# Fitting a helical minibinder to a MerR family regulator

A surface that mixes tyrosine rings with charged side chains poses a chemical problem: a binder must cover the nonpolar area without leaving polar groups stripped of water and unpaired. The largely helical site considered here belongs to a bacterial transcriptional regulator of the MerR family.

Target sequence: MQEKKSMQPLTIGRLAAAACVNFETVRYYERIGLMPPPARTEGGHRAYEAAHVRRLTFIRRARELGFSIGDIRALLALAEPSHASCAQAQEIAQAHLDDVRAKLADLAKLERILAGTVVRCSGDPAPSCPVLDMLDAGVKLG

Starting binder, 63 residues: ESEEERRERFFEAFWAEIDRLLERGASDREIERFFRRAQREAREQGLDEAAEKLQEMDDDVFR

Predicted starting complex, target first:
Amino acid sequence: MQEKKSMQPLTIGRLAAAACVNFETVRYYERIGLMPPPARTEGGHRAYEAAHVRRLTFIRRARELGFSIGDIRALLALAEPSHASCAQAQEIAQAHLDDVRAKLADLAKLERILAGTVVRCSGDPAPSCPVLDMLDAGVKLG
Amino acid sequence: ESEEERRERFFEAFWAEIDRLLERGASDREIERFFRRAQREAREQGLDEAAEKLQEMDDDVFR
Repeated sequence: MQEKKSMQPLTIGRLAAAACVNFETVRYYERIGLMPPPARTEGGHRAYEAAHVRRLTFIRRARELGFSIGDIRALLALAEPSHASCAQAQEIAQAHLDDVRAKLADLAKLERILAGTVVRCSGDPAPSCPVLDMLDAGVKLG
Repeated sequence: ESEEERRERFFEAFWAEIDRLLERGASDREIERFFRRAQREAREQGLDEAAEKLQEMDDDVFR
């Protein structure tokens, strides 16, 4: 499929498809000011441009990386040409990286607990099963 | 009232509450909780398609 000329406006459905989000999500983002309102066609329908596709794609990718809506709002503000600040964007990304690292440490702890429990269930003729005992006791991971 | 009309009325109320939350300056966490309540309400009313659409929005925005 050849790319259409850049002057062809997009419907909300085509915008949503291009960025791999539900079109109702686009409406929500417009309501909260994360997406700018589009122009309207003569028929009154939303008309989106390539800039909308790029912005929505940015938002989706940031969501995939786990950034909150609040962080994304700050990142979008910093991405504007007149306000670009690598240092401020780095601070937001660093805070998120620290959070991701903390979550990885939690998952590593969980992995060690499960691995140890599985090893104890080696098929011995024991009166109990360590896996079932762990689930029954309600393991806290911190 | 048809199921479609019930769905439309449900979403009208949903968007009205979103607008109220935004006007009050509600946090993203408060809005996230409302999304989950709205999903439960839709299922309780038998509006499974509405609940599915809300789940997809919740996943996009908060997950």

All structures and outcomes below are computed predictions, not laboratory measurements.

The binder's first helix lies against target R27, Y28, R31 and I32. Its second meets target Y28 and I69, and its third runs past target V21 to Y29 and reaches target R63. Each mutant is built on, and compared with, the best design so far, called the template. Mutations always refer to the binder.

## D19Y

Introducing D19Y is predicted to decrease affinity sharply. In the template, this helix 1 aspartate rests against target R31 and forms a salt bridge with it. Tyrosine removes the charge and adds bulk, either of which could be responsible. The mutant cannot be placed reliably on the target, so its contacts are unknown.

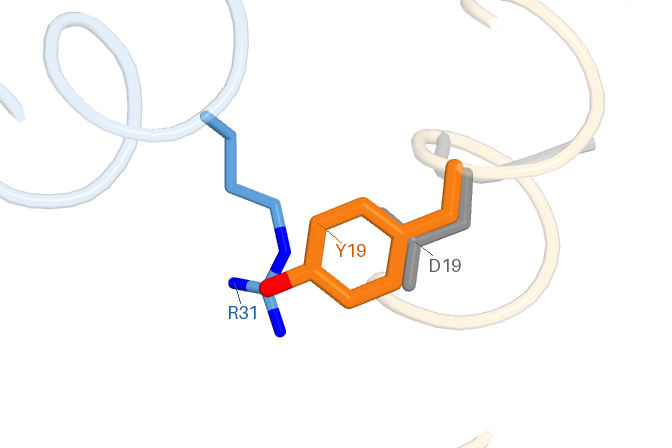
D19Y overlaid on the template's pose near target R31, with the old side chain gray, the new one orange and the target's residues blue. Throughout, dashed lines are the polar contacts of just the one model drawn; the text goes by what most predictions agree on, which may be fewer bonds.

## D60Q

After D60Q, the binder is expected to match the template's affinity. On helix 3, D60 hydrogen-bonds to target T25 and the backbone of target N22, while its own backbone bonds to target R63. Glutamine preserves these bonds, suggesting that they do not require a negative charge. The starting design remains the template.

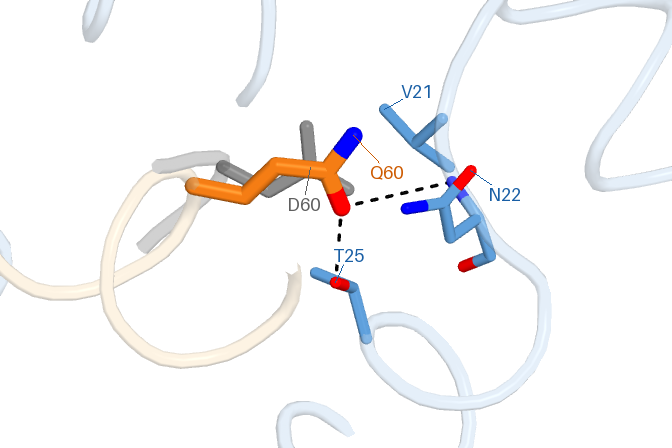
D60Q beside target V21, N22 and T25.

## M57A

Adding M57A should tighten predicted binding. Methionine and alanine both touch target E24 from helix 3, and the differences appear elsewhere. Binder W15 gains packing and a hydrogen bond with E24, binder F62 trades its bond to target R63 for contact with target Y28, and binder D28 slips off target I69. The smaller side chain may let its neighbours settle more favorably. This mutant becomes the template.

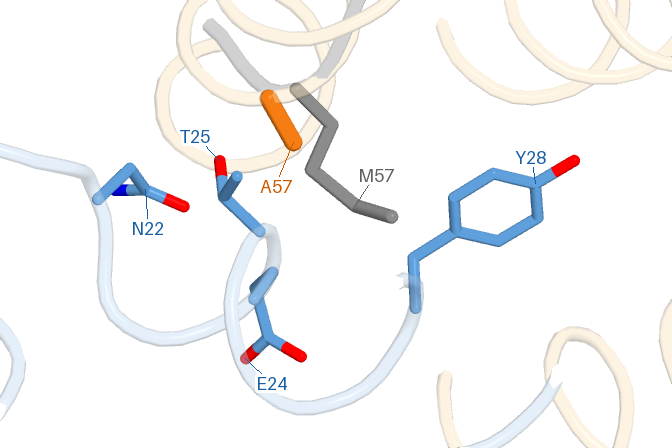
M57A among target N22, E24, T25 and Y28.

## W15D

W15D is predicted to give a much worse binder. The helix 1 tryptophan spreads across target E24, R27, Y28 and R31, whereas the mutant has no dependable bound arrangement. A short carboxylate presumably cannot replace the broad indole surface.

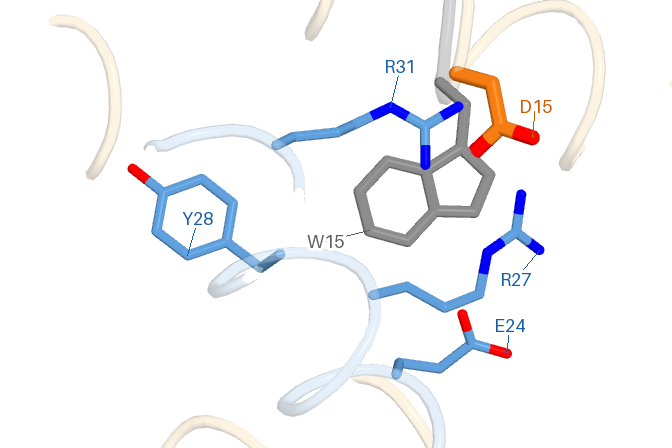
W15D overlaid on the template's pose, with target E24, R27, Y28 and R31.

## D60W

Against the template, D60W is computed to be worse. Tryptophan reaches target R60 and E64 but gives up the hydrogen bonds to target N22 and T25, and binder V61 loses contact with target I69. The added packing apparently fails to repay the lost polar bonds, and aspartate stays.

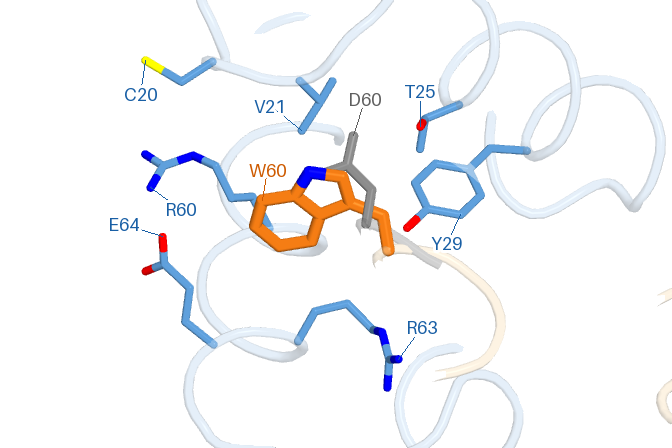
D60W with target V21, T25, R60, R63 and E64.

## L22Y

When L22Y is modelled, it appears to impair binding severely. Leucine on helix 1 lies against target R31 and I32. Tyrosine keeps the I32 contact and hydrogen-bonds to that residue's backbone, but leaves R31, while binder W15 loses its bond to target E24. The ring may be too bulky here, though the contacts alone do not explain so large a loss.

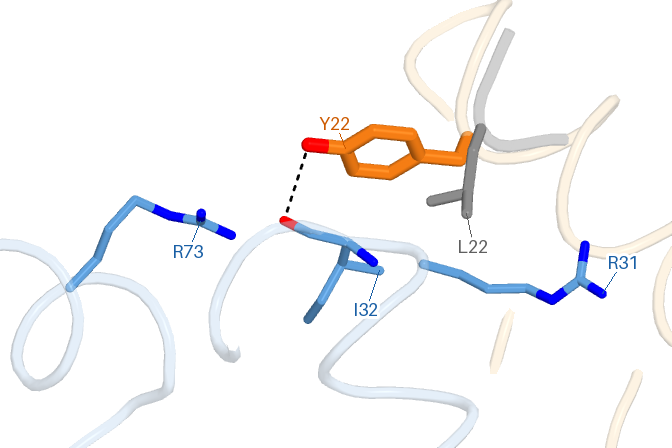
L22Y near target R31, I32 and R73.

## D60Q alongside A57

Introducing D60Q into the template carrying A57 increases predicted affinity, and the mutation is carried forward. Glutamine keeps the bonds to target N22 and T25, adds contact with target V21 and loses the backbone bond to target R63. Elsewhere, the backbone of binder K53 bonds to N22, while binder W15 loses its bond to target E24. The same mutation was neutral alongside M57, so its effect seems to depend on how helix 3 sits.

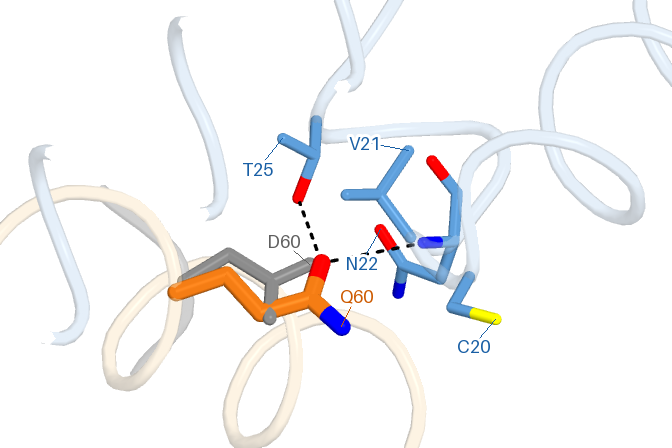
D60Q with target C20, V21, N22 and T25.

## V61I

After V61I, predicted affinity stays level with the template's. Either helix 3 residue nestles against target T25, Y28 and Y29 and bonds through its backbone to target R63. The extra carbon finds no new partner, and valine is retained.

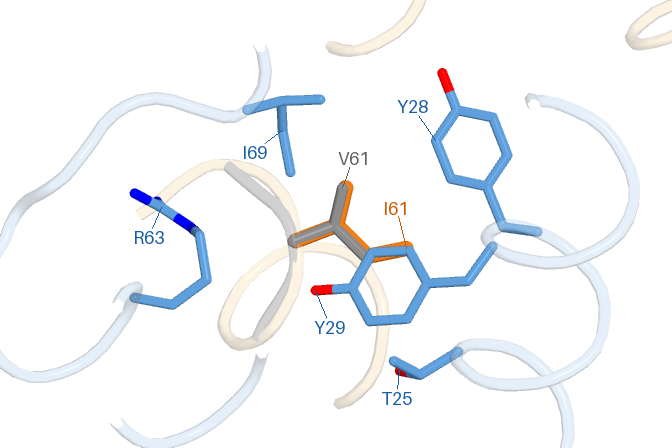
V61I among target T25, Y28, Y29, R63 and I69.

## F11M, K53N, Q60D and R63G

Adding F11M, K53N, Q60D and R63G together is expected to make binding tighter. On helix 1, M11 only grazes target E24, where phenylalanine had packed. On helix 3, K53 touched E24 and bonded through its backbone to target N22; asparagine hydrogen-bonds to N22 and lies against both it and target F23.

The restored D60 regains its backbone bond to target R63. The binder's terminal arginine scarcely met that same target arginine, but glycine makes a backbone bond to it, perhaps helped by flexibility and the removal of a like charge. Binder W15 also recovers its bond to target E24. No single mutation can be credited, and all four enter the template.

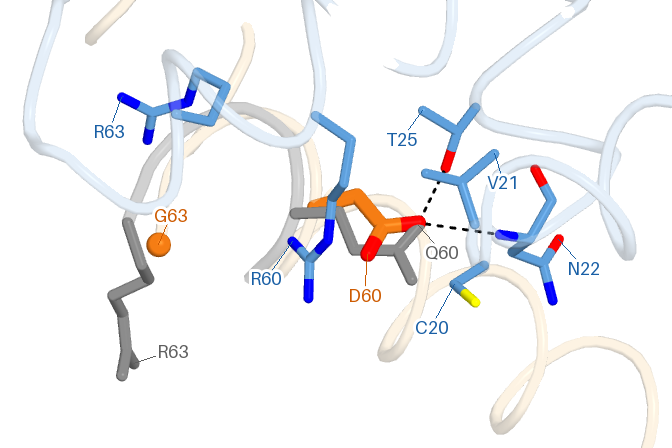
Q60D and R63G with target V21, N22, T25, R60 and R63.

## V61I alongside D60 and G63

In the new template, V61I is again predicted to be neutral. Isoleucine keeps valine's contacts with target Y28, Y29 and R63 and adds target T25, while binder L22 loses touch with target R31. The position seems to accept either branched side chain, and valine stays.

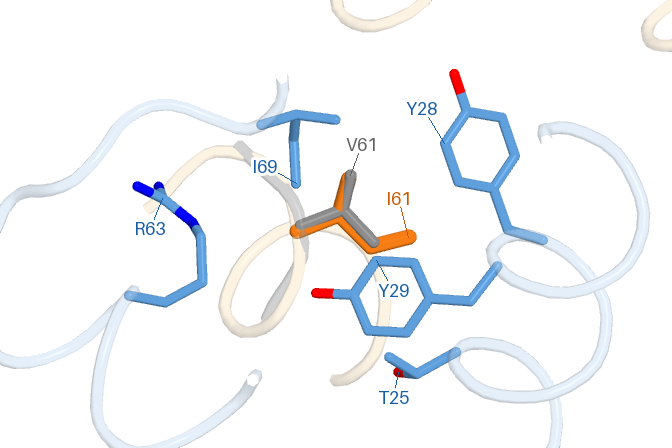
V61I beside target T25, Y28, Y29, R63 and I69.

## D60Q alongside N53 and G63

Compared with the template, D60Q is now computed to be equivalent. Glutamine loses packing against target T25 but preserves the hydrogen bonds, and aspartate is kept. Since this mutant undoes only Q60D, the preceding gain probably arose among F11M, K53N and R63G.

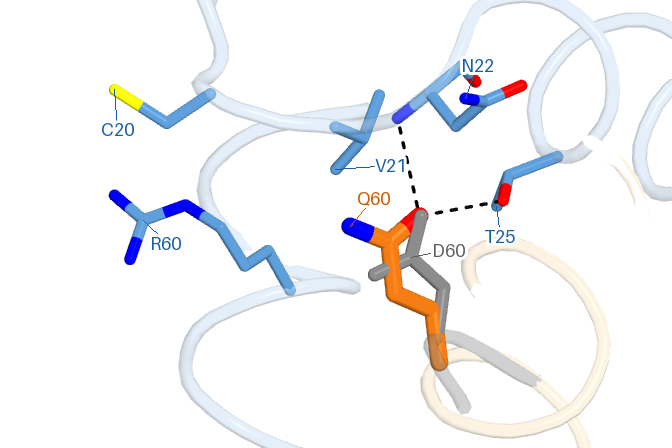
D60Q near target V21, N22, T25 and R60.

## L22V

Modelling L22V appears to leave binding unaffected. Valine hardly reaches target R31 and I32, which leucine covered, although binder D19 now packs against R31. Binder W15 loses its bond to target E24, as it did with L22Y. These losses are tolerated here, which strengthens the inference that tyrosine's problem is bulk. Leucine remains.

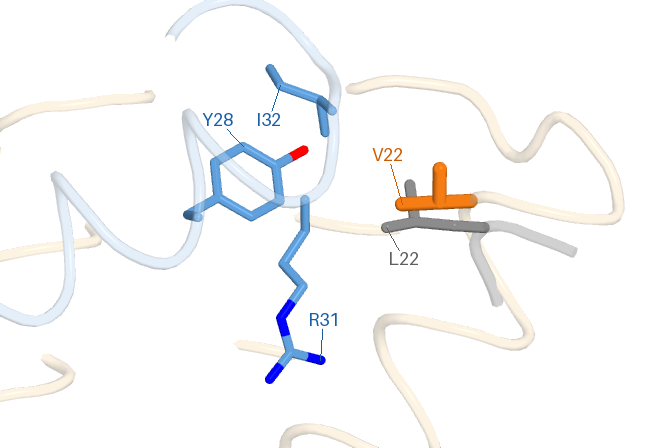
L22V with target Y28, R31 and I32.

## I18K

Introducing I18K greatly decreases predicted affinity. Isoleucine on helix 1 presses against target Y28, as do binder I31 and F35 from helix 2. No trustworthy complex emerges for the mutant. A likely reason is the cost of placing a charge within this hydrophobic cluster.

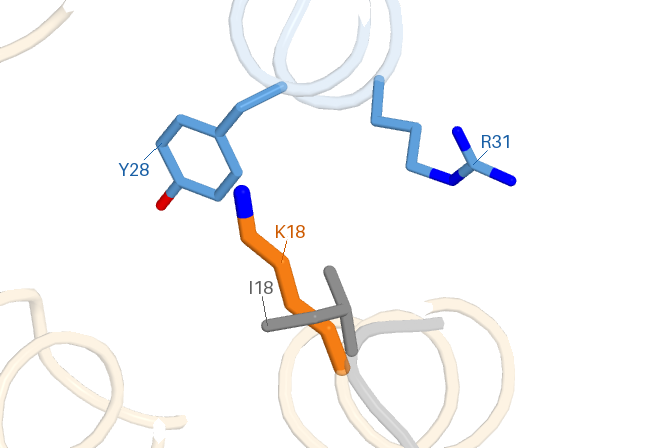
I18K overlaid on the template's pose, with target Y28 and R31.

## W15E

After W15E, the binder is expected to show a large loss of affinity. Glutamate forms salt bridges with target R27 and R31, but of tryptophan's broad packing it keeps only R31, and it brings a like charge close to target E24. Together with W15D, this suggests that charge pairing cannot substitute for the ring's coverage.

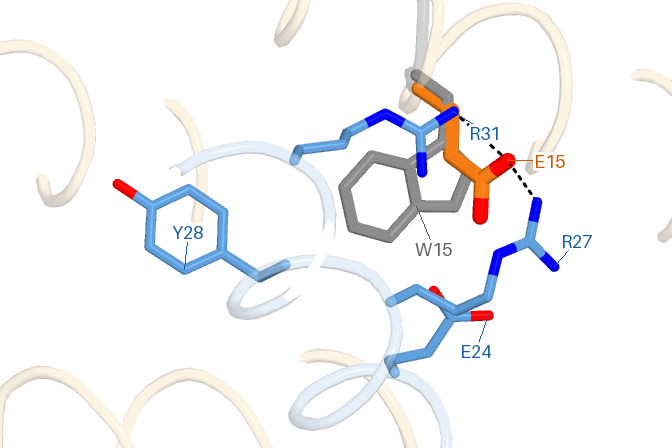
W15E among target E24, R27, Y28 and R31.

## M11Y

Adding M11Y should make no appreciable difference to predicted binding. Tyrosine packs against and hydrogen-bonds to target E24, which methionine only brushed, but binder W15 loses those same interactions. One partner seems simply to replace another, and methionine is kept.

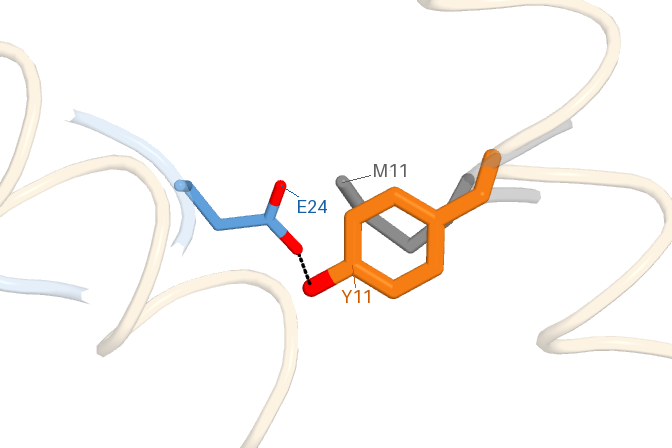
M11Y beside target E24.

## N53H

N53H is probably neutral, according to the prediction. Like asparagine, histidine hydrogen-bonds to target N22 and rests against it and target F23. Both can donate and accept hydrogen bonds, which may make them interchangeable here. The template keeps asparagine.

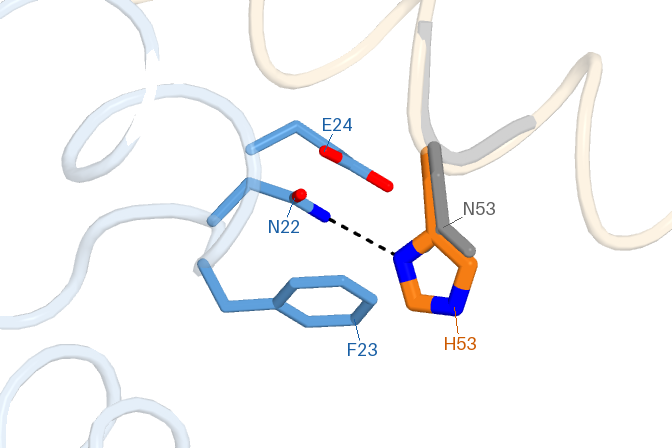
N53H with target N22, F23 and E24.

## D28S

Relative to the template, D28S is computed to bind about equally well and is not adopted. This helix 2 aspartate only skims target I69, and serine makes no lasting contact, so the position appears peripheral.

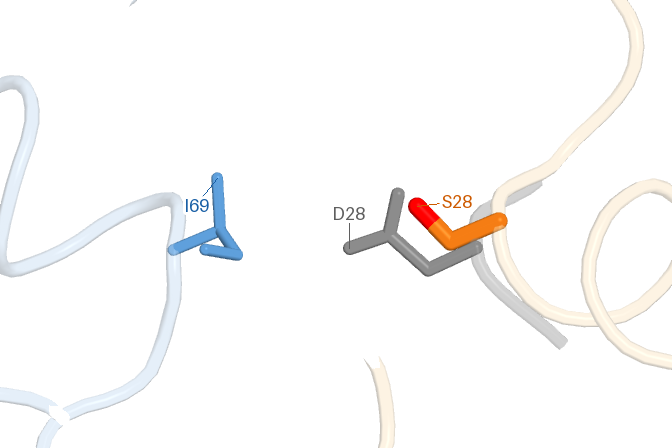
D28S near target I69.

## The resulting design

The best design overall carries F11M, K53N, M57A and R63G, with position 60 back at its original aspartate. It is predicted to bind far better than the starting design, and its interface is modelled with confidence.

Final sequence: ESEEERRERFMEAFWAEIDRLLERGASDREIERFFRRAQREAREQGLDEAAENLQEADDDVFG

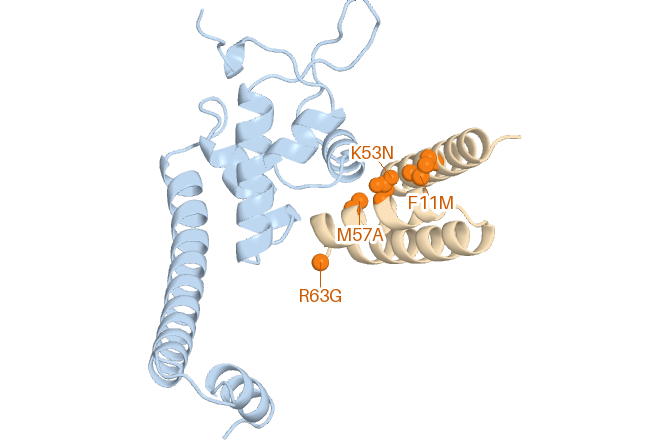
The final complex, with the target pale blue, the binder pale orange and the side chains that differ from the start as orange spheres.

## What this target wants from a binder

The predictions favor a hydrophobic cradle for target Y28, built from binder W15, I18, I31, F35, V61 and F62. Of these, 31, 35 and 62 were never varied, and 61 accepts valine or isoleucine. Helix 1 is especially sensitive. It does best with tryptophan at 15, a nonpolar residue at 18, aspartate at 19 to pair with target R31, and a modest aliphatic side chain at 22. Acids at 15, lysine at 18 and tyrosine at 19 or 22 all bring large predicted losses.

On helix 3, the predictions favor a small residue at 57 and aspartate or glutamine, rather than tryptophan, at 60 to hydrogen-bond with target N22 and T25. Asparagine or histidine at 53 joins binder E56 in bonding to target N22, and a terminal glycine offers its backbone to target R63, though the separate benefits of these choices are unresolved. Throughout, a new hydrogen bond or salt bridge is no guarantee of better predicted binding when it displaces an existing fit.